User: The target is a glycosyltransferase family 2 protein from Klebsiella: MSVSIIIPVYNVSSYLEEAINSVLEQISKNDEIIIVNDGSTDDSGEKIDCLYSNHPNVIIIHTTNYGLGGARNNGLKHATKEFVYYFDSDDILSPGLIESFYGFVE

The starting design is an 88-residue minibinder: MSKLERLYELLSKVIDGEVGEEDEGKRKELFRRYLSQLGGIIRKPKITIEDVKKIKNEEDREKAVEKLIEENAVITKEDFKKLLKKLQ

Computed backbone of the complex, before any changes:
């Protein structure tokens, strides 16, 4: 079982590191994170590249601004896993969440 | 045991390890938070982006994503209602 976690980003430089790191702490080798920078006007795009461009499970997509629905759709284009998780870039993933989900669907 | 009962027990174990049984208010808050996050996990939609890209209005694109989430939900709205009743 594997999940593509889609994280839309738009002008959330202050929140994105804590949010994305909470997801990275829970994924396995078979999971993927798709970060969609939806045309941010702050330094969110540079920060994502600096922090995550070398991570083997992270795919970074930079686009012009399409809004939340457009960013989610753009992320879906790149999703390759059985499940998709639309995760907000200003949220913190609750501990054990992904494991609990896999236990539920097993 | 039903899948919903199993999920309730799995979440209860995680949350009990976090707050203990004595803080019922905090326990209910965390349970709702976990359920909200689990609702964001769906089966990968079978429709392509091409089917949705004719939608030019942002609000309509958001509604299309909400529909994809509902149509591909692993934990349905009815499932959430049943789980929330157990919190009473």
């Amino acid at each position: 079982m594997s999940v593509s976690i889609i994280i839309p980003v738009y002008n959330v430089s202050s929140y994105l590191e804590e949010a994305i790191n909470s997801v990275l702490e829970q994924i396995s080798k078979n999971d993927e994170i798709i970060i969609v920078n939806d045309g941010s006007t702050d330094d969110s795009g540079e920060k994502i590249d600096c922090l995550y461009s070398n991570h083997p499970n992270v795919i970074i997509i930079h686009t012009t601004n399409y809004g939340l629905g457009g960013a989610r759709n753009n992320g879906l284009k790149h999703a390759t896993k059985e499940f998709v998780y639309y995760f907000d870039s200003d949220d913190i993933l609750s501990p054990g969440l992904i494991e609990s989900f896999y236990g539920f669907v097993e | 045991m039903s899948k919903l009962e199993r999920l309730y027990e799995l979440l209860s174990k995680v949350i009990d390890g976090e707050v203990g049984e004595e803080d019922e208010g905090k326990r209910k808050e965390l349970f709702r938070r976990y359920l909200s996050q689990l609702g964001g996990i769906i089966r990968k939609p079978k429709i392509t982006i091409e089917d949705v890209k004719k939608i030019k209005n942002e609000e309509d694109r958001e509604k299309a994503v909400e529909k994809l989430i509902e149509e591909n939900a692993v934990i349905t709205k009815e499932d959430f209602k049943k789980l929330l009743k157990k919190l009473q």

Where does it sit on the target?

Expert: A short binder strand pairs with the target strand around Val84, laying binder Ile41 against target Tyr85 and Phe101. The binder's second helix meets the target from Asp91 to Phe101, and its first helix covers target Phe104. Its third and fourth helices reach the target stretch from Tyr66 to Lys77. All structures and binding outcomes here are computed predictions, not assay results.

User: After the binder mutations L7I/R32N/L38A, does it bind more or less avidly?

Expert: Less avidly, the prediction suggests, so the starting design remains the baseline, the best so far, on which the next mutant is built. Binder Leu38 rests against target Leu97 and Phe101, which alanine hardly reaches. Binder Ile7 still meets target Phe104, and position 32 has no stable contact either way. A backbone hydrogen bond from binder Gly40 to target Tyr86 also disappears. Lost hydrophobic packing is a plausible cause, though no mutation is isolated.

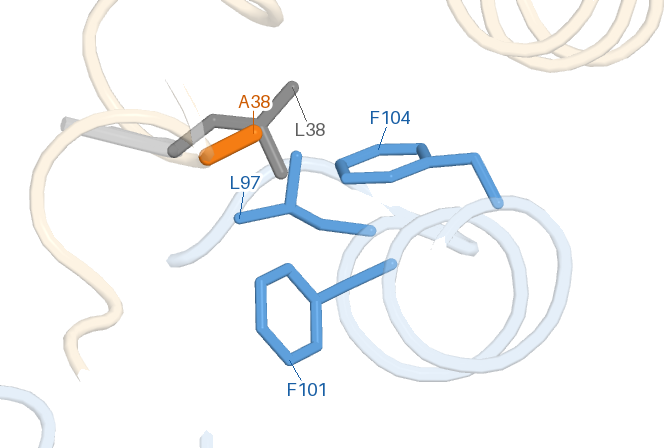
L38A beside target Leu97, Phe101 and Phe104, with the old side chain gray, the new one orange and target residues blue. Throughout, dashed lines are the polar contacts of just the one model drawn; only those that persist from model to model count as bonds in the text.

User: Is L7N/Y34P likely to hurt the interaction?

Expert: Yes, it is predicted to hurt badly, and the baseline stays. Binder Tyr34 lies against target Ser94 and Pro95 and hydrogen-bonds to the latter's backbone. Proline keeps only the serine contact and may distort the helix, since it lacks a backbone NH. Binder Asn7 still touches target Phe104 but is a polar partner for that ring. Either mutation could contribute.

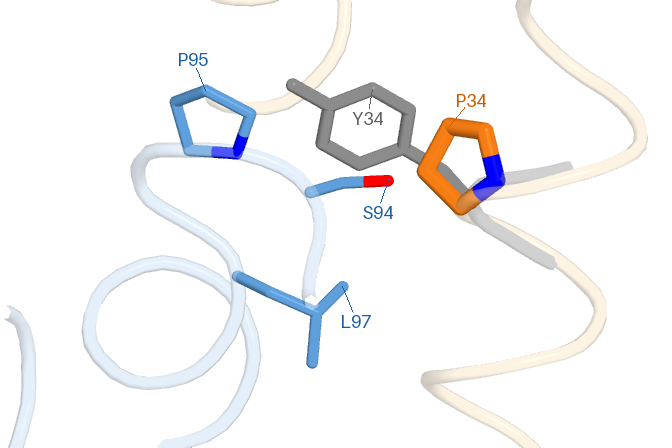
Y34P with target Ser94, Pro95 and Leu97.

User: L38E: keep or toss, binding-wise?

Expert: Toss; predicted binding is far worse. The mutant has no reliable placement on the target, so its contacts cannot be read. Binder Leu38 sits against the nonpolar target residues Leu97 and Phe101, where burying a carboxylate would probably be costly. That fits the earlier mutant containing alanine here: the position seems to need hydrophobic bulk.

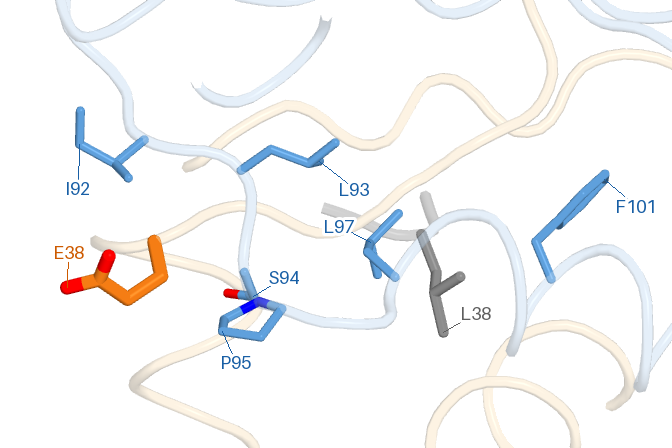
L38E laid onto the earlier design's pose, near target residues including Leu97 and Phe101.

User: Assess whether I41E/L68T/V74T is likely to gain or lose affinity.

Expert: It is expected to lose a great deal, and is dropped. Again, no dependable pose emerges. In the baseline, binder Ile41 contacts target Tyr85 and Phe101, binder Val74 nestles among target Phe83, Phe101 and Phe104, and binder Leu68 only grazes target Leu76. Charged or polar replacements probably suit this aromatic surface poorly, but their separate effects are unknown.

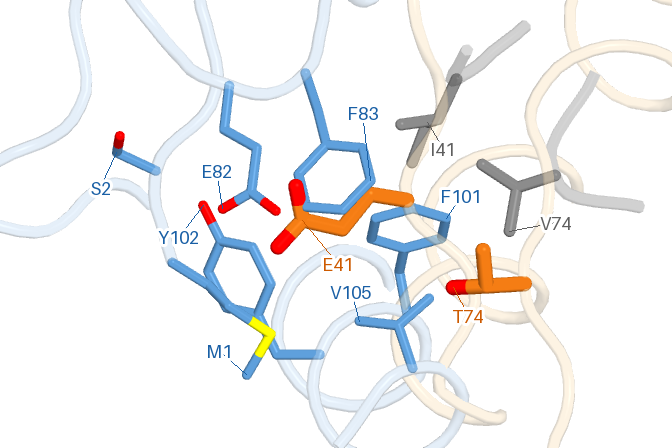
I41E and V74T laid onto the earlier design's pose, near target residues including Phe83 and Phe101.

User: Would E24F strengthen the binder's grip?

Expert: No, modelled binding stays roughly level, so the baseline is unchanged. Neither glutamate nor phenylalanine at binder position 24 makes lasting contact with the target. Elsewhere, binder Tyr34 picks up target Leu97, and binder Lys53 comes near the like-charged target Lys77, with no evident net effect.

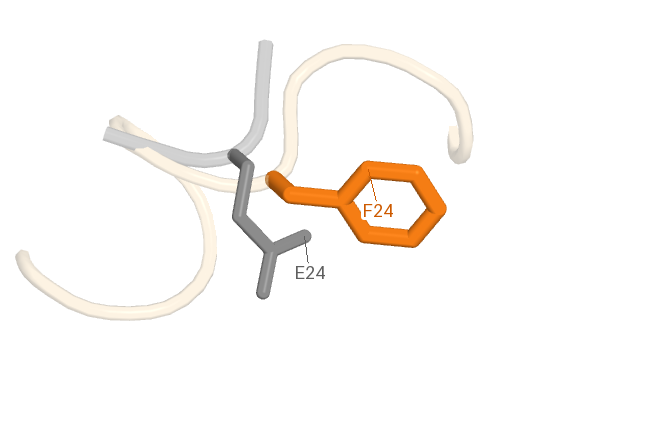
E24F, with no target residue close enough to be drawn.

User: After L10R, does the binder hold on more or less avidly?

Expert: More avidly, by prediction, and this mutant becomes the baseline. Binder Leu10 touches target Gly103, whereas arginine lies against target Ser100. Its long, polar-tipped side chain may suit this more polar spot, although no salt bridge is seen. Binder Tyr34 also gains target Leu97, but that happens with E24F too, without benefit.

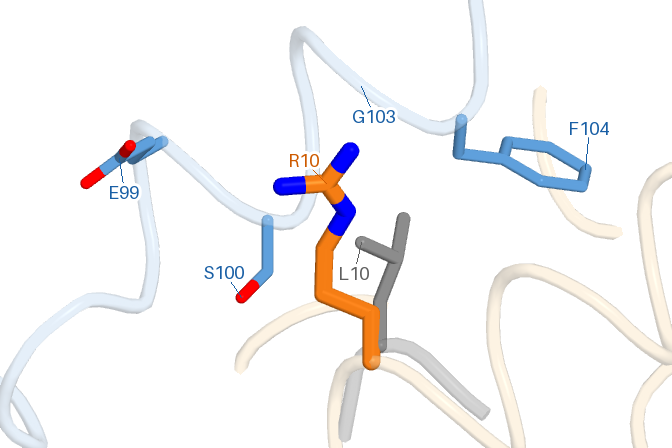
L10R with target Glu99, Ser100, Gly103 and Phe104.

User: Is R61F likely to harm the interaction?

Expert: No, the computed interaction stays about the same, and the mutation is not adopted. Binder Arg61 hydrogen-bonds to the backbone of target Tyr66, while phenylalanine instead lies over target Gly69 and Gly70. Glycines leave the backbone accessible to a flat ring, so the new packing may offset the lost bond.

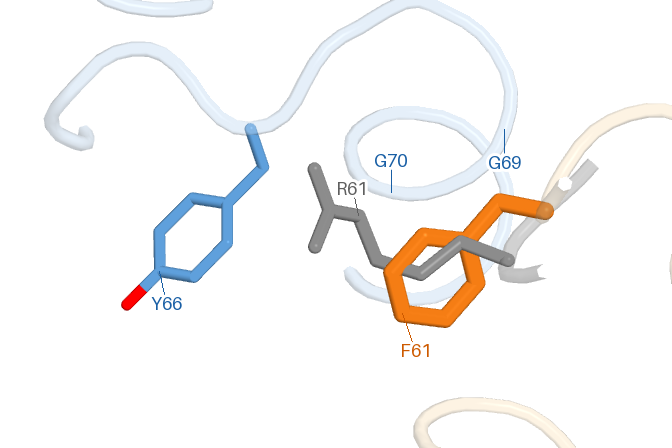
R61F with target Tyr66, Gly69 and Gly70.

User: R61K: keep or toss?

Expert: Either, as predicted binding is essentially unaffected; the baseline retains arginine. Lysine also gives up the bond to target Tyr66 and settles against target Gly69. With two such different replacements tolerated, that hydrogen bond appears dispensable.

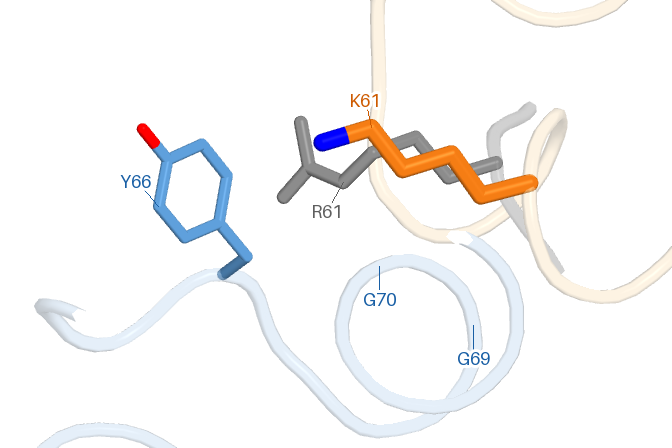
R61K with target Tyr66, Gly69 and Gly70.

User: Assess whether R10L/R33F gains or loses affinity.

Expert: It loses heavily in the prediction and is discarded. Binder Arg33 forms a salt bridge with target Asp91 and hydrogen-bonds to target Ser94 and the backbone of target Ile92. Phenylalanine can do neither and only skims the loop. Binder Gln37 also loses its contacts with target Asp91 and Leu93. R10L undoes the earlier gain, but the size of the drop suggests that breaking this polar network matters as well.

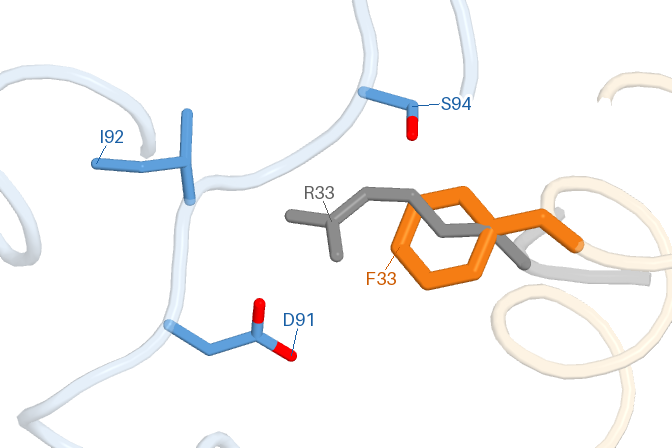
R33F with target Asp91, Ile92 and Ser94.

User: Would I49Q/V52L tighten the grip?

Expert: Yes, modelled binding strengthens, and both mutations join L10R in the baseline. Binder Ile49 touches target Asn73 and bonds to it through its own backbone, whereas glutamine lies along target Lys77. At binder position 52, valine meets target Tyr66 and Asn73, while the longer leucine meets target Asn73 and Lys77. Binder Glu58 also gains hydrogen bonds to the target backbone from Leu68 to Gly70. The pair may seat this side of the binder better, though neither earns the credit alone.

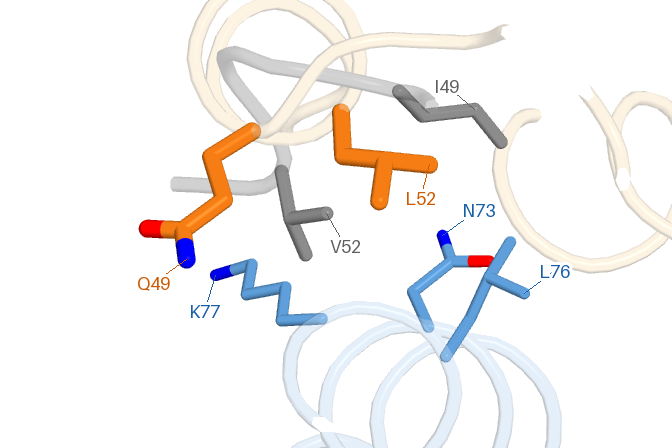
I49Q/V52L with target Asn73, Leu76 and Lys77, the old binder laid onto the new pose.

User: With L4V/E58A/E62I, is binding more or less avid?

Expert: Apparently neither; predicted binding looks unchanged, and the baseline holds. Binder position 4 largely withdraws from target Phe104, and position 62 remains marginal. Alanine removes the hydrogen bonds that binder Glu58 has just gained. Unless the other mutations compensate, those bonds contribute little and probably do not explain the previous improvement.

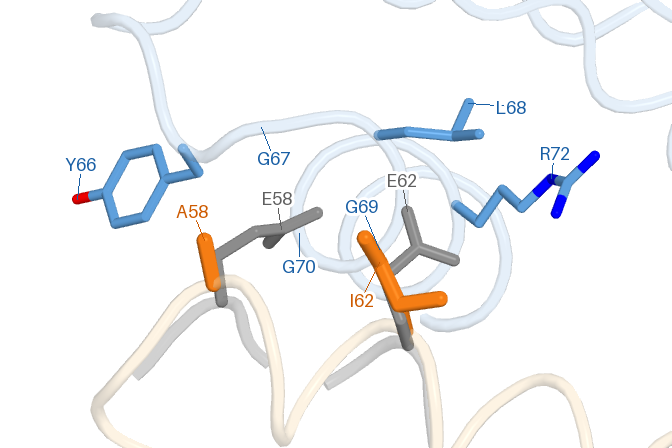
E58A and E62I with target Tyr66 through Gly70 and Arg72.

User: Is I42L/E62Q/V65T likely to hurt binding?

Expert: Yes, it is predicted to, so it is set aside. Leucine at binder position 42 preserves the backbone pairing with target Val84 and adds contact with target Tyr86. Position 62 stays peripheral. Binder Val65 touches target Arg72 and Tyr86, but threonine keeps only the tyrosine. A hydroxyl in that packed patch, or leucine's weaker preference for strands, could be responsible; this mutant cannot separate them.

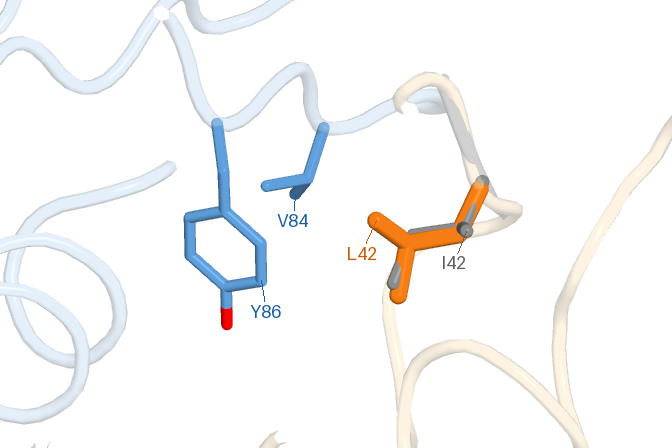
I42L with target Val84 and Tyr86.

User: E62D: keep or toss, for binding?

Expert: Either; computed binding hardly moves, so glutamate stays. Binder Glu62 only brushes the target, while aspartate hydrogen-bonds to the backbone of target Gly69. Meanwhile, binder Glu58 loses its bonds to target Leu68 and Gly69, and binder Gln49 leaves target Lys77. It looks like an exchange of contacts with no net benefit.

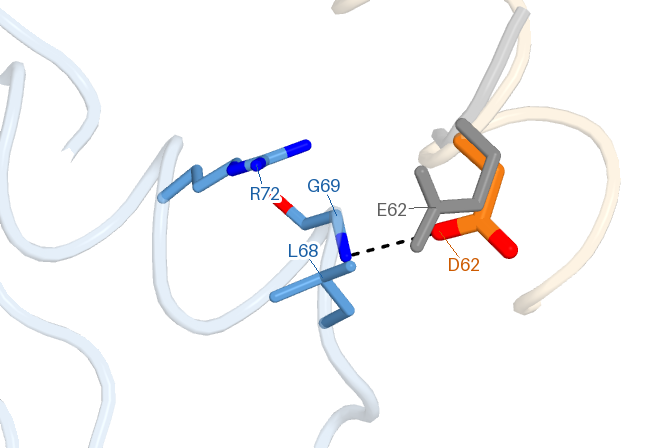
E62D with target Leu68, Gly69 and Arg72.

User: Assess whether K56Q is likely to gain or lose affinity.

Expert: Likely neither; predicted affinity holds, as does the baseline. Binder position 56 sits in a loop where neither lysine nor glutamine engages the target consistently, so removing the charge presumably matters little to the interface.

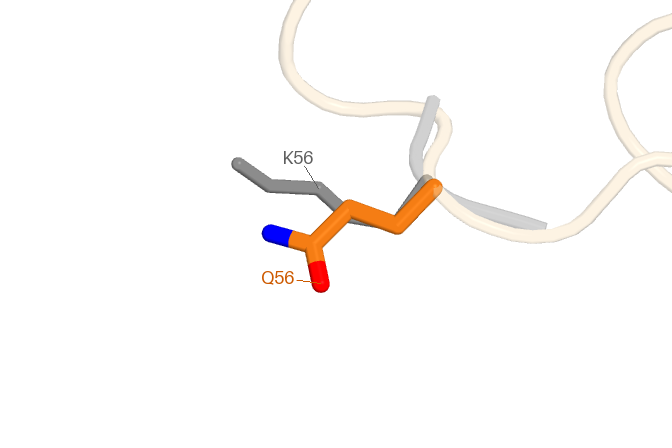
K56Q, with no target residue near enough to be shown.

User: Would V14L/G40Q/K53D strengthen the hold on the target?

Expert: Yes, binding is predicted to strengthen, and all three enter the baseline. Binder Val14 scarcely reaches the target, while leucine rests on target Gly96. Glutamine at binder position 40 keeps glycine's backbone bond to target Tyr86 and adds packing against target Tyr85. At binder position 53, a lysine near target Lys77 becomes an aspartate that forms a salt bridge with it. Each is a plausible contributor, but their shares are unknown.

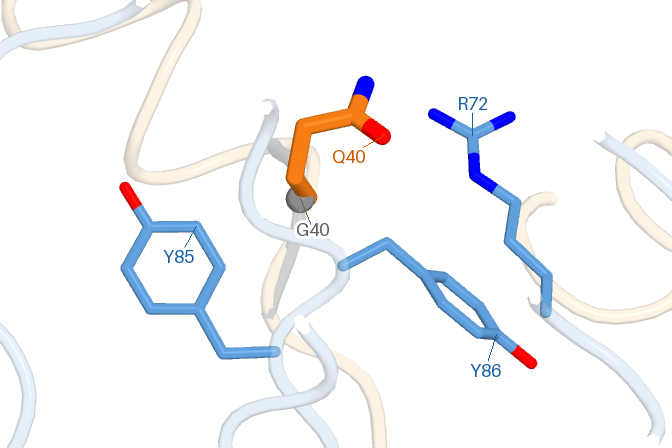
G40Q with target Arg72, Tyr85 and Tyr86.

User: After L7K, does the binder bind more or less avidly?

Expert: Less avidly, according to the prediction, so leucine stays. Binder Leu7 lies against target Ser100 and Phe104. Lysine still touches that phenylalanine and even hydrogen-bonds to its backbone, but binder Lys3 and Leu4 lose hold of it, while binder Leu38 and Leu83 gain contact. The first helix probably covers the ring better with leucine, consistent with the earlier mutants carrying isoleucine or asparagine here, though those include other mutations.

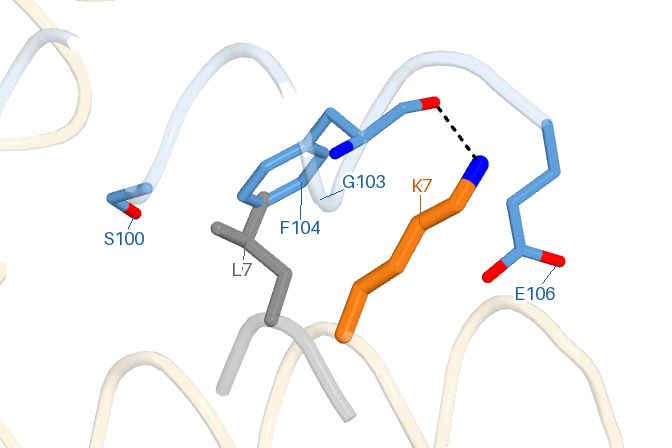
L7K with target Ser100, Gly103, Phe104 and Glu106.

User: Which design is best overall?

Expert: The one carrying L10R/V14L/G40Q/I49Q/V52L/K53D. It is predicted to bind far better than the starting design, with a confidently modelled interface.

Its sequence is: MSKLERLYERLSKLIDGEVGEEDEGKRKELFRRYLSQLGQIIRKPKITQEDLDKIKNEEDREKAVEKLIEENAVITKEDFKKLLKKLQ

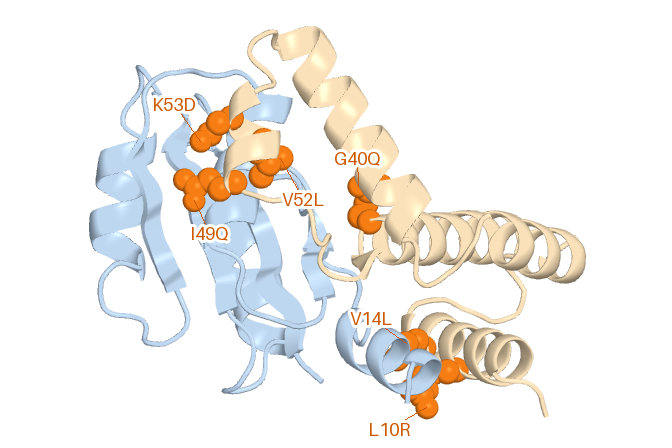
The whole final complex, with the target pale blue, the binder pale orange and side chains that differ from the start as orange spheres.

User: What does this target want from a binder?

Expert: The predictions favor a hydrophobic center, with binder Leu7, Leu38, Ile41 and Val74 covering target Phe83, Tyr85, Leu97, Phe101 and Phe104, beside backbone pairing with target Val84 and Tyr86. Binder Ile42 and Val65 seem worth preserving there. At the target loop from Asp91 to Pro95, they favor hydrogen-bonding side chains: binder Gln37, Tyr34 and the positively charged Arg33.

Around the rim, they favor binder Arg10, Gln49 together with Leu52, and the combination of Leu14, Gln40 and Asp53, which sets an acid opposite target Lys77. Binder positions 24, 56, 58, 61 and 62 tolerate the replacements tried, even where hydrogen bonds are lost.

The predictions argue most directly against glutamate at binder position 38 and lysine at position 7. With less certainty, since those mutations come in groups, they also discourage shrinking the hydrophobic center or making it more polar, putting proline at binder position 34, and replacing binder Arg33 with a nonpolar ring.